# Tuning an antibody against a helical patch of ribosomal protein uL22

The binder covered a mostly helical surface of large ribosomal subunit protein uL22 from Ehrlichia ruminantium. Valines, a methionine and aromatic rings gave this patch a nonpolar character, with lysine and aspartate side chains adding charge.

Target sequence: MSKVLVEAKGMGLRSTPYKLNLVADLIRGKPVSVAVMYLKFCKKKSARYISKVLKSAIANAQANYSVDVDNLYIKEVLVGKSFSLRRIHARARGKACRVYKHYGNVIIKLFERV

Starting antibody Fv: VH: QVQLQESGPGLVKPSETLSLTCTVSGFSLSDYVLHWVRQAPGKGLEWLGVIIDPKFKEYNTPFTSRLTISVDTSKNQFSLKLSSVTAADTAVYYCARADFFYFSHWGQGTLVTVSS VL: EIVLTQSPDFQSVTPKEKVTITCRASQSIGYNLHWYQQKPDQSPKLLIKHASTLASGIPSRFSGSGSGTDFTLTINSLEAEDAATYYCQQDKGLPPTFGQGTKLEIK

Predicted structure:
């Protein structure tokens, strides 16, 4: 019986939900100790965002429950769309084009297993 | 019970390839990551490298051209190959399970001697 | 690469006495410092994680302190079974690195 102990959220992260989810897949269902290792070696920008969210979840668990972090597991990593911003870039030969900036959300839920 | 067991030949000739296997029980390699660490006789500990499934390999700098680390999660086996060995590669070789990047569980170690 | 320097290299100690071993890092590593015990002909054994947290099953006579660059392992009342070599290890940077070791013998 693995009830969620804590969660942390990263909202409005400057990465697409697709890119965030690729990194999230590396850590789904893993012990927290292994997930931190995966994120440290992953060189994608999304790994830095997800690592920050994970560190927040770990800190929440330690602050509120005095748990041994070696007993923490990732229950869920939820990835969703936040918003997109339209931008205009100048191009060669005087043409402008539309560029979309995508933002995503990540929620990491942890549970303790003894 | 978490257990790690190194195995392989105890004697390897210079210039040949050293091959070792770590077999584990009490946990799944699909959920945990192992590292290789060695210790020359009478000397300290030296980290060799890690493979993080499936995309990421990190080897200590002196070994990048000679070291291959592999994992077979279906067989719970973790392997090391070190090519072009010399007497300087004589050491006890350990596989170790990391929590974060510290080593909470170690195998018993296997001595590999490089000698003619 | 982060270099860890231990002091002393060797110490001969009377049972029941307090023993202090130090580890100095070449740059700040926060609390990312761990201690291992290695008895003769055995594999290393984790004693202290994150500078000061006792690993599971380790007697309370062992303690760790410090942060940044200066760290200390303390054995409050030495037992005969504590004769071993002690290593510090950092995981702030890659590669993980170990100190050169401190050998502890019983008088």
């Amino acid at each position: 019986m693995s009830k969620v102990l804590v969660e942390a959220k990263g909202m409005g992260l400057r990465s697409t939900p697709y890119k965030l989810n690729l990194v999230a897949d590396l850590i789904r269902g893993k012990p927290v100790s292994v997930a931190v290792m995966y994120l440290k070696f992953c060189k994608k920008k999304s790994a830095r965002y997800i690592s920050k969210v994970l560190k927040s979840a770990i800190a929440n668990a330690q602050a509120n429950y005095s748990v041994d972090v070696d007993n923490l597991y990732i229950k869920e990593v939820l990835v969703g769309k936040s918003f997109s911003l339209r931008r205009i870039h100048a191009r060669a030969r005087g043409k402008a084009c539309r560029v979309y900036k995508h933002y995503g959300n990540v929620i990491i839920k942890l549970f303790e297993r003894v | 019970q978490v257990q790690l067991q190194e195995s392989g030949p105890g004697l390897v000739k210079p210039s040949e390839t050293l091959s070792l296997t770590c077999t584990v029980s009490g946990f799944s390699l699909s959920d945990y990551v192992l590292h290789w660490v060695r210790q020359a006789p009478g000397k300290g500990l030296e980290w060799l490298g890690v493979i993080i499934d499936p995309k990421f390999k990190e080897y200590n700098t002196p070994f990048t051209s000679r070291l291959t680390i592999s994992v077979d999660t279906s067989k719970n086996q973790f392997s090391l190959k070190l090519s072009s060995v010399t007497a300087a590669d004589t050491a006890v070789y350990y596989c170790a399970r990391a929590d974060f990047f510290y080593f909470s569980h170690w195998g018993q170690g296997t001595l590999v001697t490089v000698s003619s | 690469e982060i270099v860890l320097t231990q002091s002393p290299d060797f110490q001969s100690v009377t049972p029941k006495e307090k023993v202090t071993i130090t580890c100095r890092a070449s740059q700040s590593i926060g609390y990312n410092l761990h201690w291992y015990q290695q008895k003769p002909d055995q594999s290393p054994k984790l004693l202290i994680k994150h500078a000061s947290t006792l690993a599971s099953g380790i007697p309370s006579r062992f303690s760790g302190s410090g942060s940044g660059t200066d760290f200390t392992l303390t054995i409050n009342s030495l037992e005969a079974e504590d004769a071993a070599t002690y290593y510090c290890q950092q995981d702030k940077g890659l590669p993980p690195t170990f100190g050169q070791g401190t050998k502890l013998e019983i008088k």

The prefixes H: and L: mark the binder's heavy and light chains, and target residues have no prefix. Numbering runs sequentially along each chain rather than by an antibody scheme. Each variant was made from the best design so far, called the parent. All structures and binding outcomes here were computed, not measured.

## Variant 1

Versus the starting design, H:D99→T/L:K92→E was predicted to be the stronger binder, and it became the parent. In CDR-H3, H:D99 had placed its negative charge close to that of D70. Threonine kept the contact without the charge, plausibly relieving repulsion. In CDR-L3, L:E92 retained the backbone hydrogen bond to K40.

Elsewhere, H:D53 and H:F56 engaged Y38, while CDR-H1 lost contacts with K30 and P31. Since both changes came together, neither could take the credit alone.

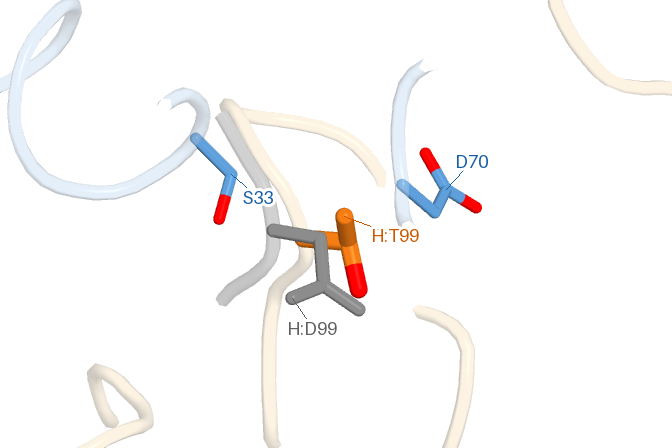
H:D99→T beside S33 and D70, with the old side chain gray, the new one orange and target residues blue. Here and below, any dashes link polar atoms that lie close in one sampled model; the discussion ignores those that don't recur across predictions.

## Variant 2

The double mutant H:H35→F/H:F101→Y was classed as reducing predicted affinity and was dropped. H:H35 in CDR-H1 had grazed M37, whereas phenylalanine found no lasting contact. In CDR-H3, H:Y101 still lay against M37 and F41 but lost K40. The added hydroxyl may have suited this largely nonpolar spot poorly, though either change could have been responsible.

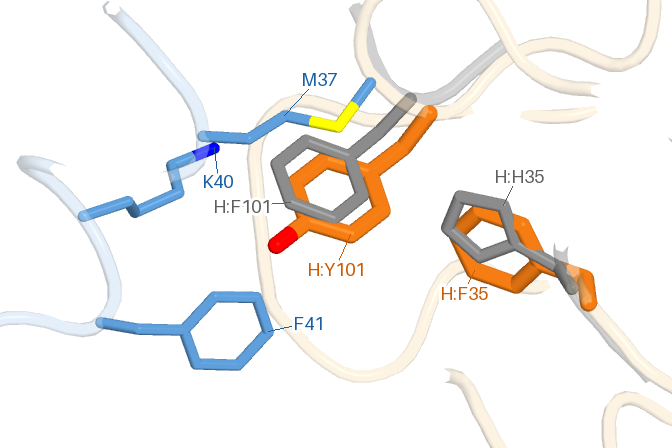
H:H35→F/H:F101→Y with target residues M37, K40 and F41.

## Variant 3

Relative to the parent, H:F100→L greatly strengthened the modelled association and was carried forward. The CDR-H3 phenylalanine had rested on V32, S33, V36 and V69. Leucine kept V36 and V69, along with a backbone hydrogen bond to S33.

Around it, H:Y32 met D70, H:H35 met M37 and H:W47 met F41. Contacts from H:I52 to F41, H:Y102 to D70 and L:K49 to D68 disappeared. A reasonable inference is that the smaller nonpolar side chain fitted the valines better and let neighbouring residues settle.

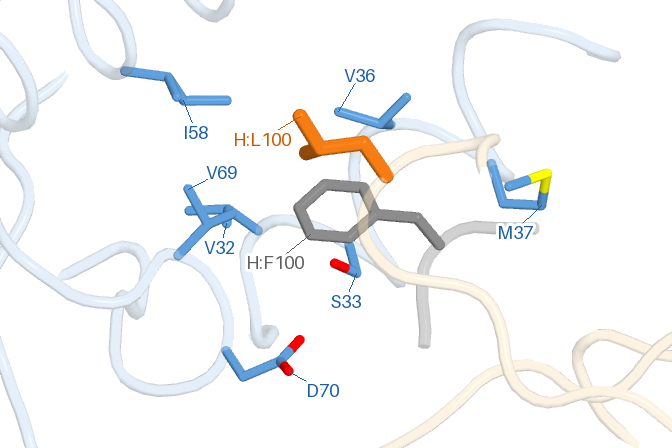
H:F100→L among target residues including V32, S33, V36 and V69.

## Variant 4

H:K55→R was predicted to bind far more weakly than the parent and was discarded. This CDR-H2 lysine had no persistent partner, and arginine only brushed Y38. Nearby, F41 exchanged its contact with H:F56 for one with H:I52. These small shifts did not explain so large a loss.

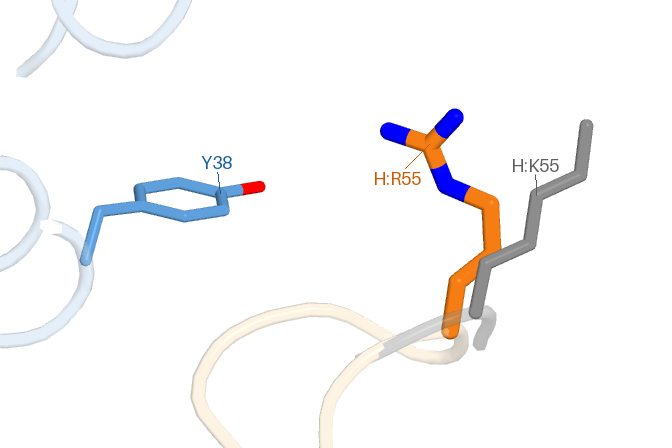
H:K55→R near target residue Y38.

## Variant 5

The triple mutant H:K55→R/H:F56→G/H:E58→R was computed to be strongly affinity-reducing, so the parent stayed. Within CDR-H2, glycine removed the ring that had covered Y38 and F41. H:R58 lay against F41 as glutamate had, and H:R55 had no stable partner.

The hydrogen bonds from H:D53 to Y38 and H:L100 to S33 also went, as did the H:Y32 contact with D70. Losing the ring was a plausible cost, but H:K55→R alone had already done badly in this parent.

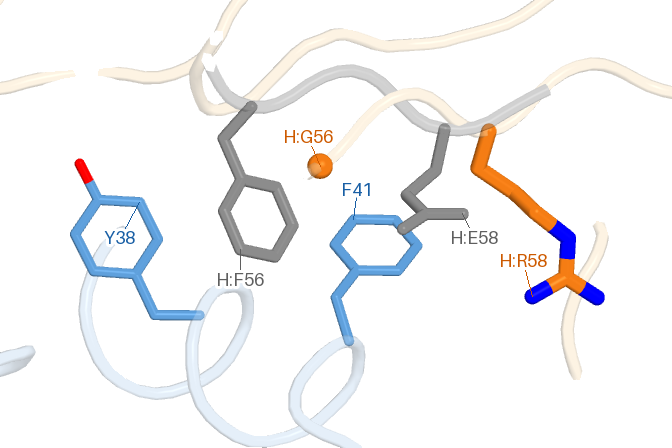
H:F56→G/H:E58→R with target residues Y38 and F41.

## Variant 6

H:R97→H weakened the predicted association relative to the parent and was not kept. At the base of CDR-H3, arginine had formed a salt bridge with D70. Histidine, shorter and mostly uncharged, offered a hydrogen bond instead, and H:F101 shifted from F41 to V36. The result suggested that D70 was better served by a full positive charge at this position.

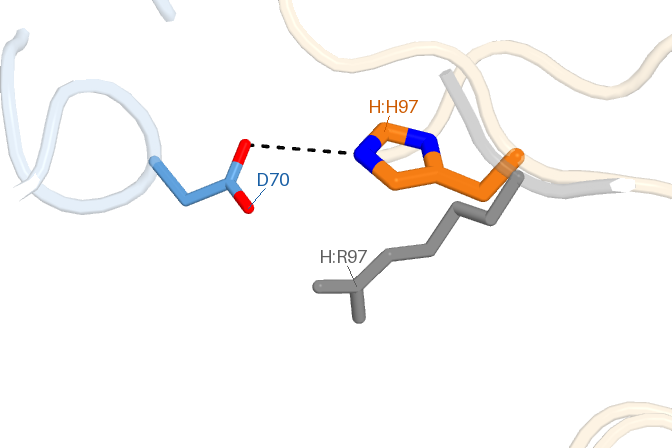
H:R97→H beside target residue D70.

## Variant 7

Against the parent, H:D31→Y/H:Y32→V was expected to be the weaker binder and was set aside. In CDR-H1, H:Y31 touched P31 just as aspartate had. Valine at H:32, however, lost the contact with D70, and the hydrogen bond from H:L100 to S33 vanished. Valine was probably too short to replace the ring, although its effect was not isolated.

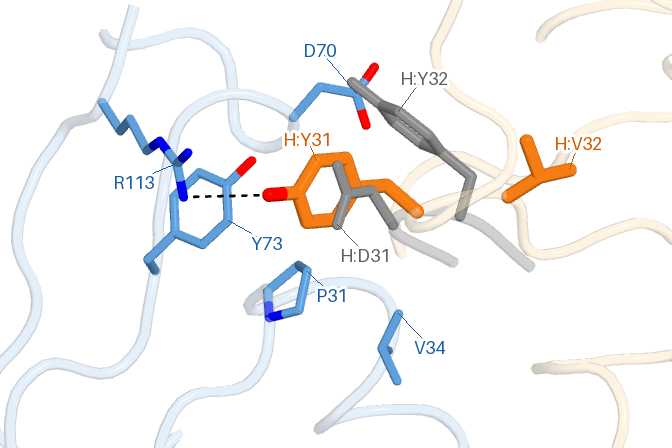
H:D31→Y/H:Y32→V with target residues including P31, D70 and Y73.

## Variant 8

The prediction for L:G93→D was a large drop in affinity, and the parent was retained. Both residues at this CDR-L3 position only skimmed K40, and H:I52 gained a contact with F41, so the contacts offered no clear cause. Glycine may have allowed a loop shape that aspartate could not easily adopt. Placing an acid near a lysine did not guarantee a salt bridge.

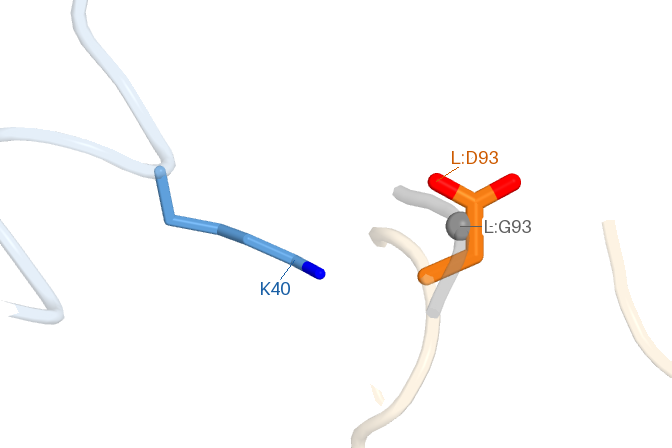
L:G93→D near target residue K40.

## Variant 9

Compared with the parent, H:D53→S sharply weakened the modelled association and was rejected. The CDR-H2 aspartate had both leaned on Y38 and hydrogen-bonded to it, while serine hardly reached it. The H:L100 bond to S33 was lost too. A carboxylate is a good acceptor for a tyrosine hydroxyl, and the shorter serine apparently could not stand in for it.

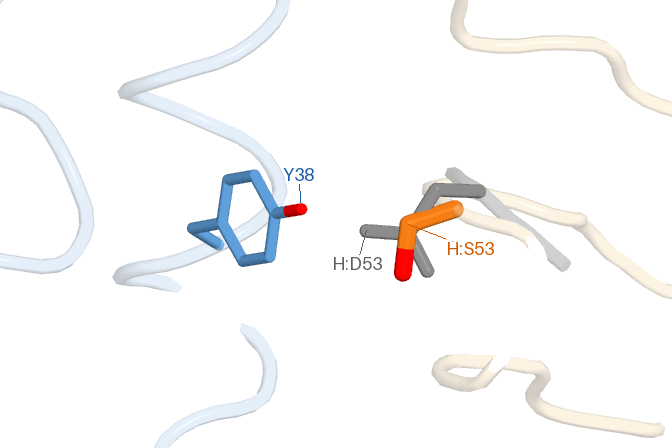
H:D53→S beside target residue Y38.

## Variant 10

H:T99→R was predicted to be a much weaker binder than the parent and went no further. Threonine had nestled against V69 and D70, hydrogen-bonding to the latter. The arginine residue made hydrogen bonds to S33, Y73 and the backbone of D70, but gave up V69.

Despite further gains elsewhere, CDR-H1 lost its packing against V34, M37 and D70. The long side chain seemed to buy new polar contacts at the expense of the surrounding fit.

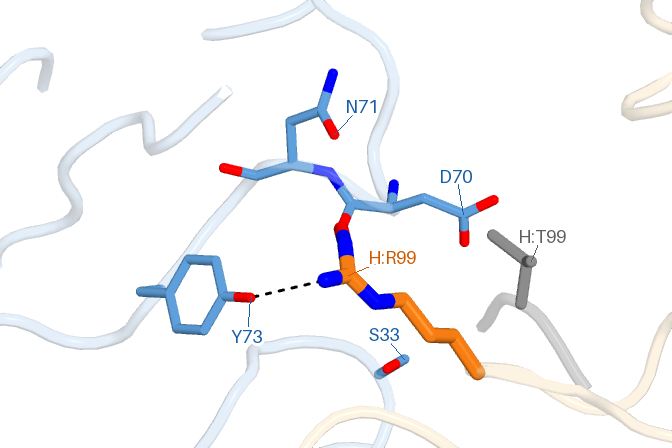
H:T99→R with S33, D70, N71 and Y73, the old binder overlaid on the new pose.

## Variant 11

H:S30→R/H:D31→N came out as roughly neutral for predicted affinity, leaving the parent in place. Neither serine nor arginine at H:30 held a contact with the target. At H:31, packing on P31 gave way to glancing contacts with P31, V34 and Y73. This part of CDR-H1 appeared tolerant.

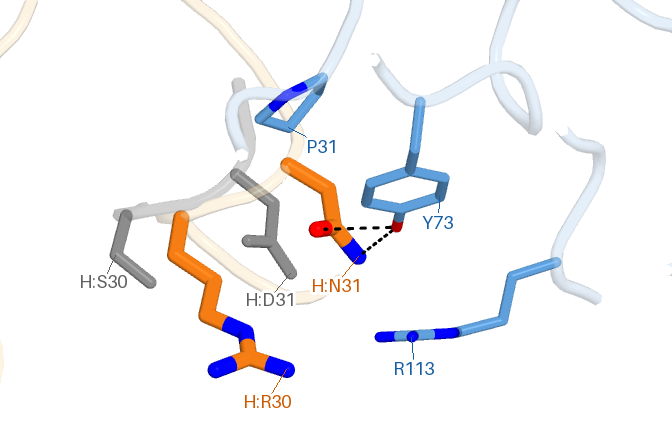
H:S30→R/H:D31→N with target residues P31, Y73 and R113.

## Variant 12

Relative to the parent, H:Y32→F/H:E58→R/H:F101→L strengthened the computed association, and all three changes were carried forward. H:F32 still lay against D70, suggesting that this contact did not need the hydroxyl. H:R58 kept its place on F41 despite the reversed charge.

H:L101 retained M37 and K40 while trading F41 for V36, and H:W47 also left F41. Leucine may have fitted the helix surface better, but the gain belonged to the three changes as a set.

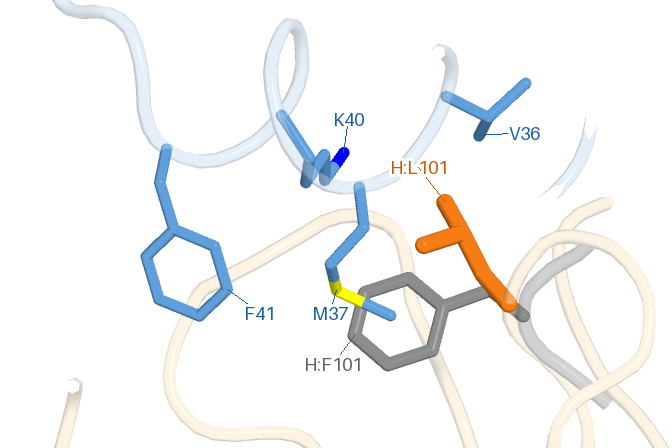
H:F101→L among target residues V36, M37, K40 and F41.

## Variant 13

Tried on the new parent, H:K55→R was predicted to bind about equally well and was not adopted. Neither side chain made a lasting target contact. The same change had been very costly in variant 4, so its effect apparently depended on the surrounding sequence, in a way the contacts did not reveal.

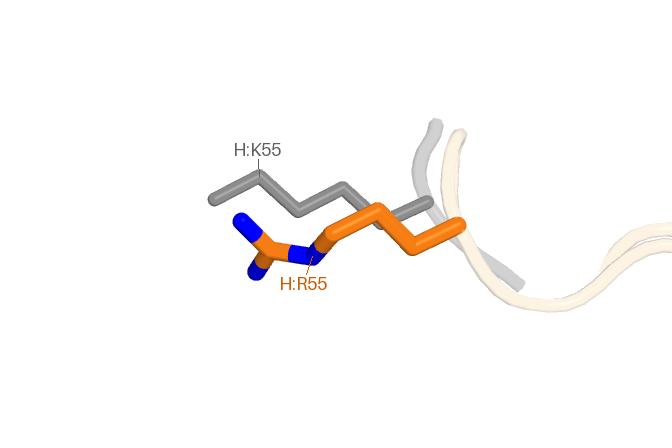
H:K55→R, with no target residue close enough to be drawn.

## Variant 14

The single mutant H:D31→N was computed to be about affinity-neutral, and the parent stood. Aspartate had lightly touched P31, V34 and Y73, while asparagine settled on P31. As in variant 11, the negative charge here seemed to matter little.

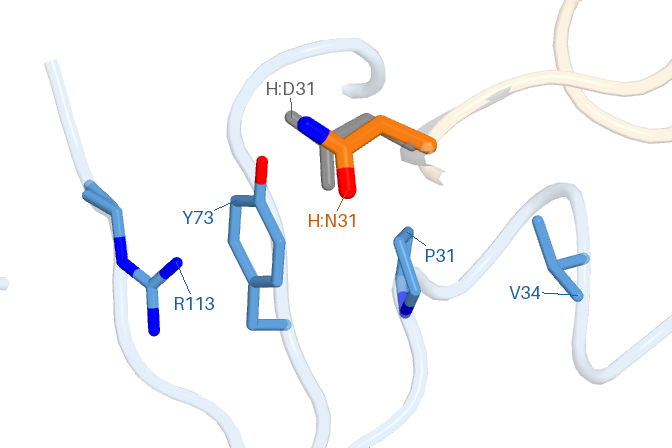
H:D31→N with target residues P31, V34, Y73 and R113.

## Variant 15

L:N32→E left the predicted association about where the parent had it and was not retained. The CDR-L1 asparagine had no regular partner, whereas glutamate formed a salt bridge with the target's K55. The cost of drawing both charges away from water may have cancelled their attraction.

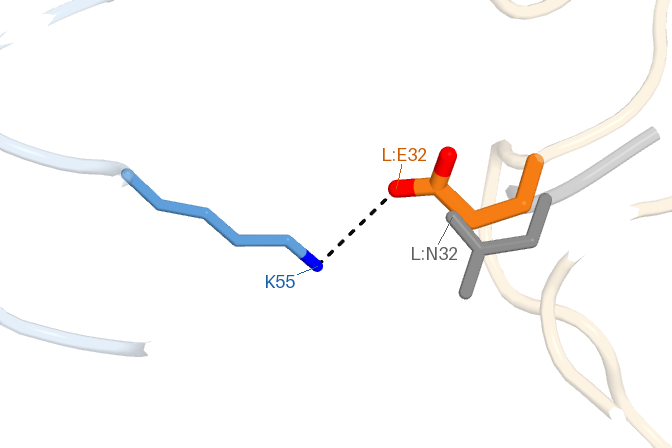
L:N32→E beside target residue K55.

## Variant 16

Versus the parent, H:T99→I was expected to bind far more weakly and was discarded. Isoleucine still touched D70 but lost the hydrogen bond to it and the contact with V69. Its neighbours also let go, H:L100 of its bond to S33 and H:L101 of V36. Together with the aspartate and arginine results, this suggested that the position favored a small, uncharged side chain with a hydroxyl.

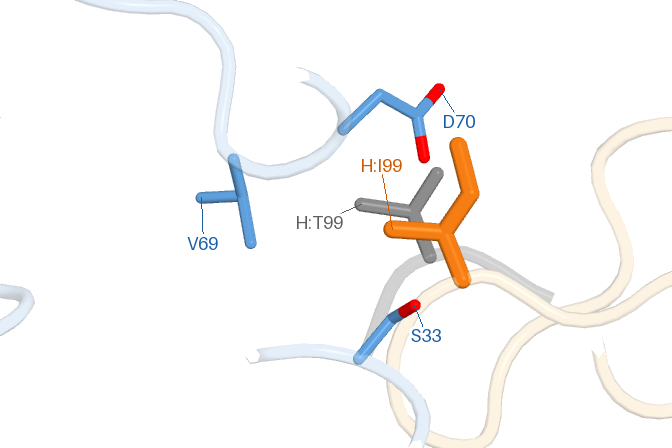
H:T99→I with target residues S33, V69 and D70.

## The final design and what the target favors

The best design was variant 12, predicted to bind far better than the start, with a confidently modelled interface. It carried H:Y32→F/H:E58→R/H:D99→T/H:F100→L/H:F101→L/L:K92→E.

Final sequence: VH: QVQLQESGPGLVKPSETLSLTCTVSGFSLSDFVLHWVRQAPGKGLEWLGVIIDPKFKRYNTPFTSRLTISVDTSKNQFSLKLSSVTAADTAVYYCARATLLYFSHWGQGTLVTVSS VL: EIVLTQSPDFQSVTPKEKVTITCRASQSIGYNLHWYQQKPDQSPKLLIKHASTLASGIPSRFSGSGSGTDFTLTINSLEAEDAATYYCQQDEGLPPTFGQGTKLEIK

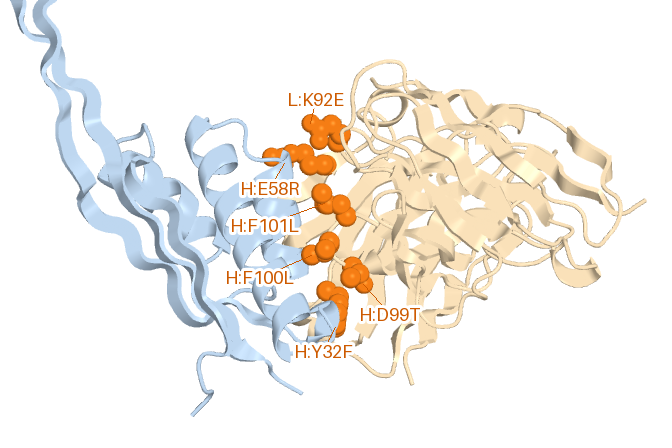
The whole final complex, with the target pale blue, the binder pale orange and side chains that differ from the start as orange spheres.

The predictions favored a CDR-H3 that served both the nonpolar surface and D70. Leucine at H:100 gave the clearest single gain, and leucine at H:101 covered V36, M37 and K40 as part of a successful combination. Around D70, the preferred arrangement was arginine at H:97, threonine at H:99 and an aromatic ring at H:32.

On the target's aromatic side, the models favored aspartate at H:53 bonded to Y38, with H:F56 spanning Y38 and F41. CDR-L3 held K40 through backbone hydrogen bonds from L:91 and L:92, and fared better with glycine at L:93.

The predictions argued against charge or bulk at H:99, shortening the polar partners of D70 and Y38, and aspartate at L:93. Less directly, they discouraged removing the rings at H:32 and H:56. Extra polar contacts were no assurance of improvement, especially when existing packing was lost with them.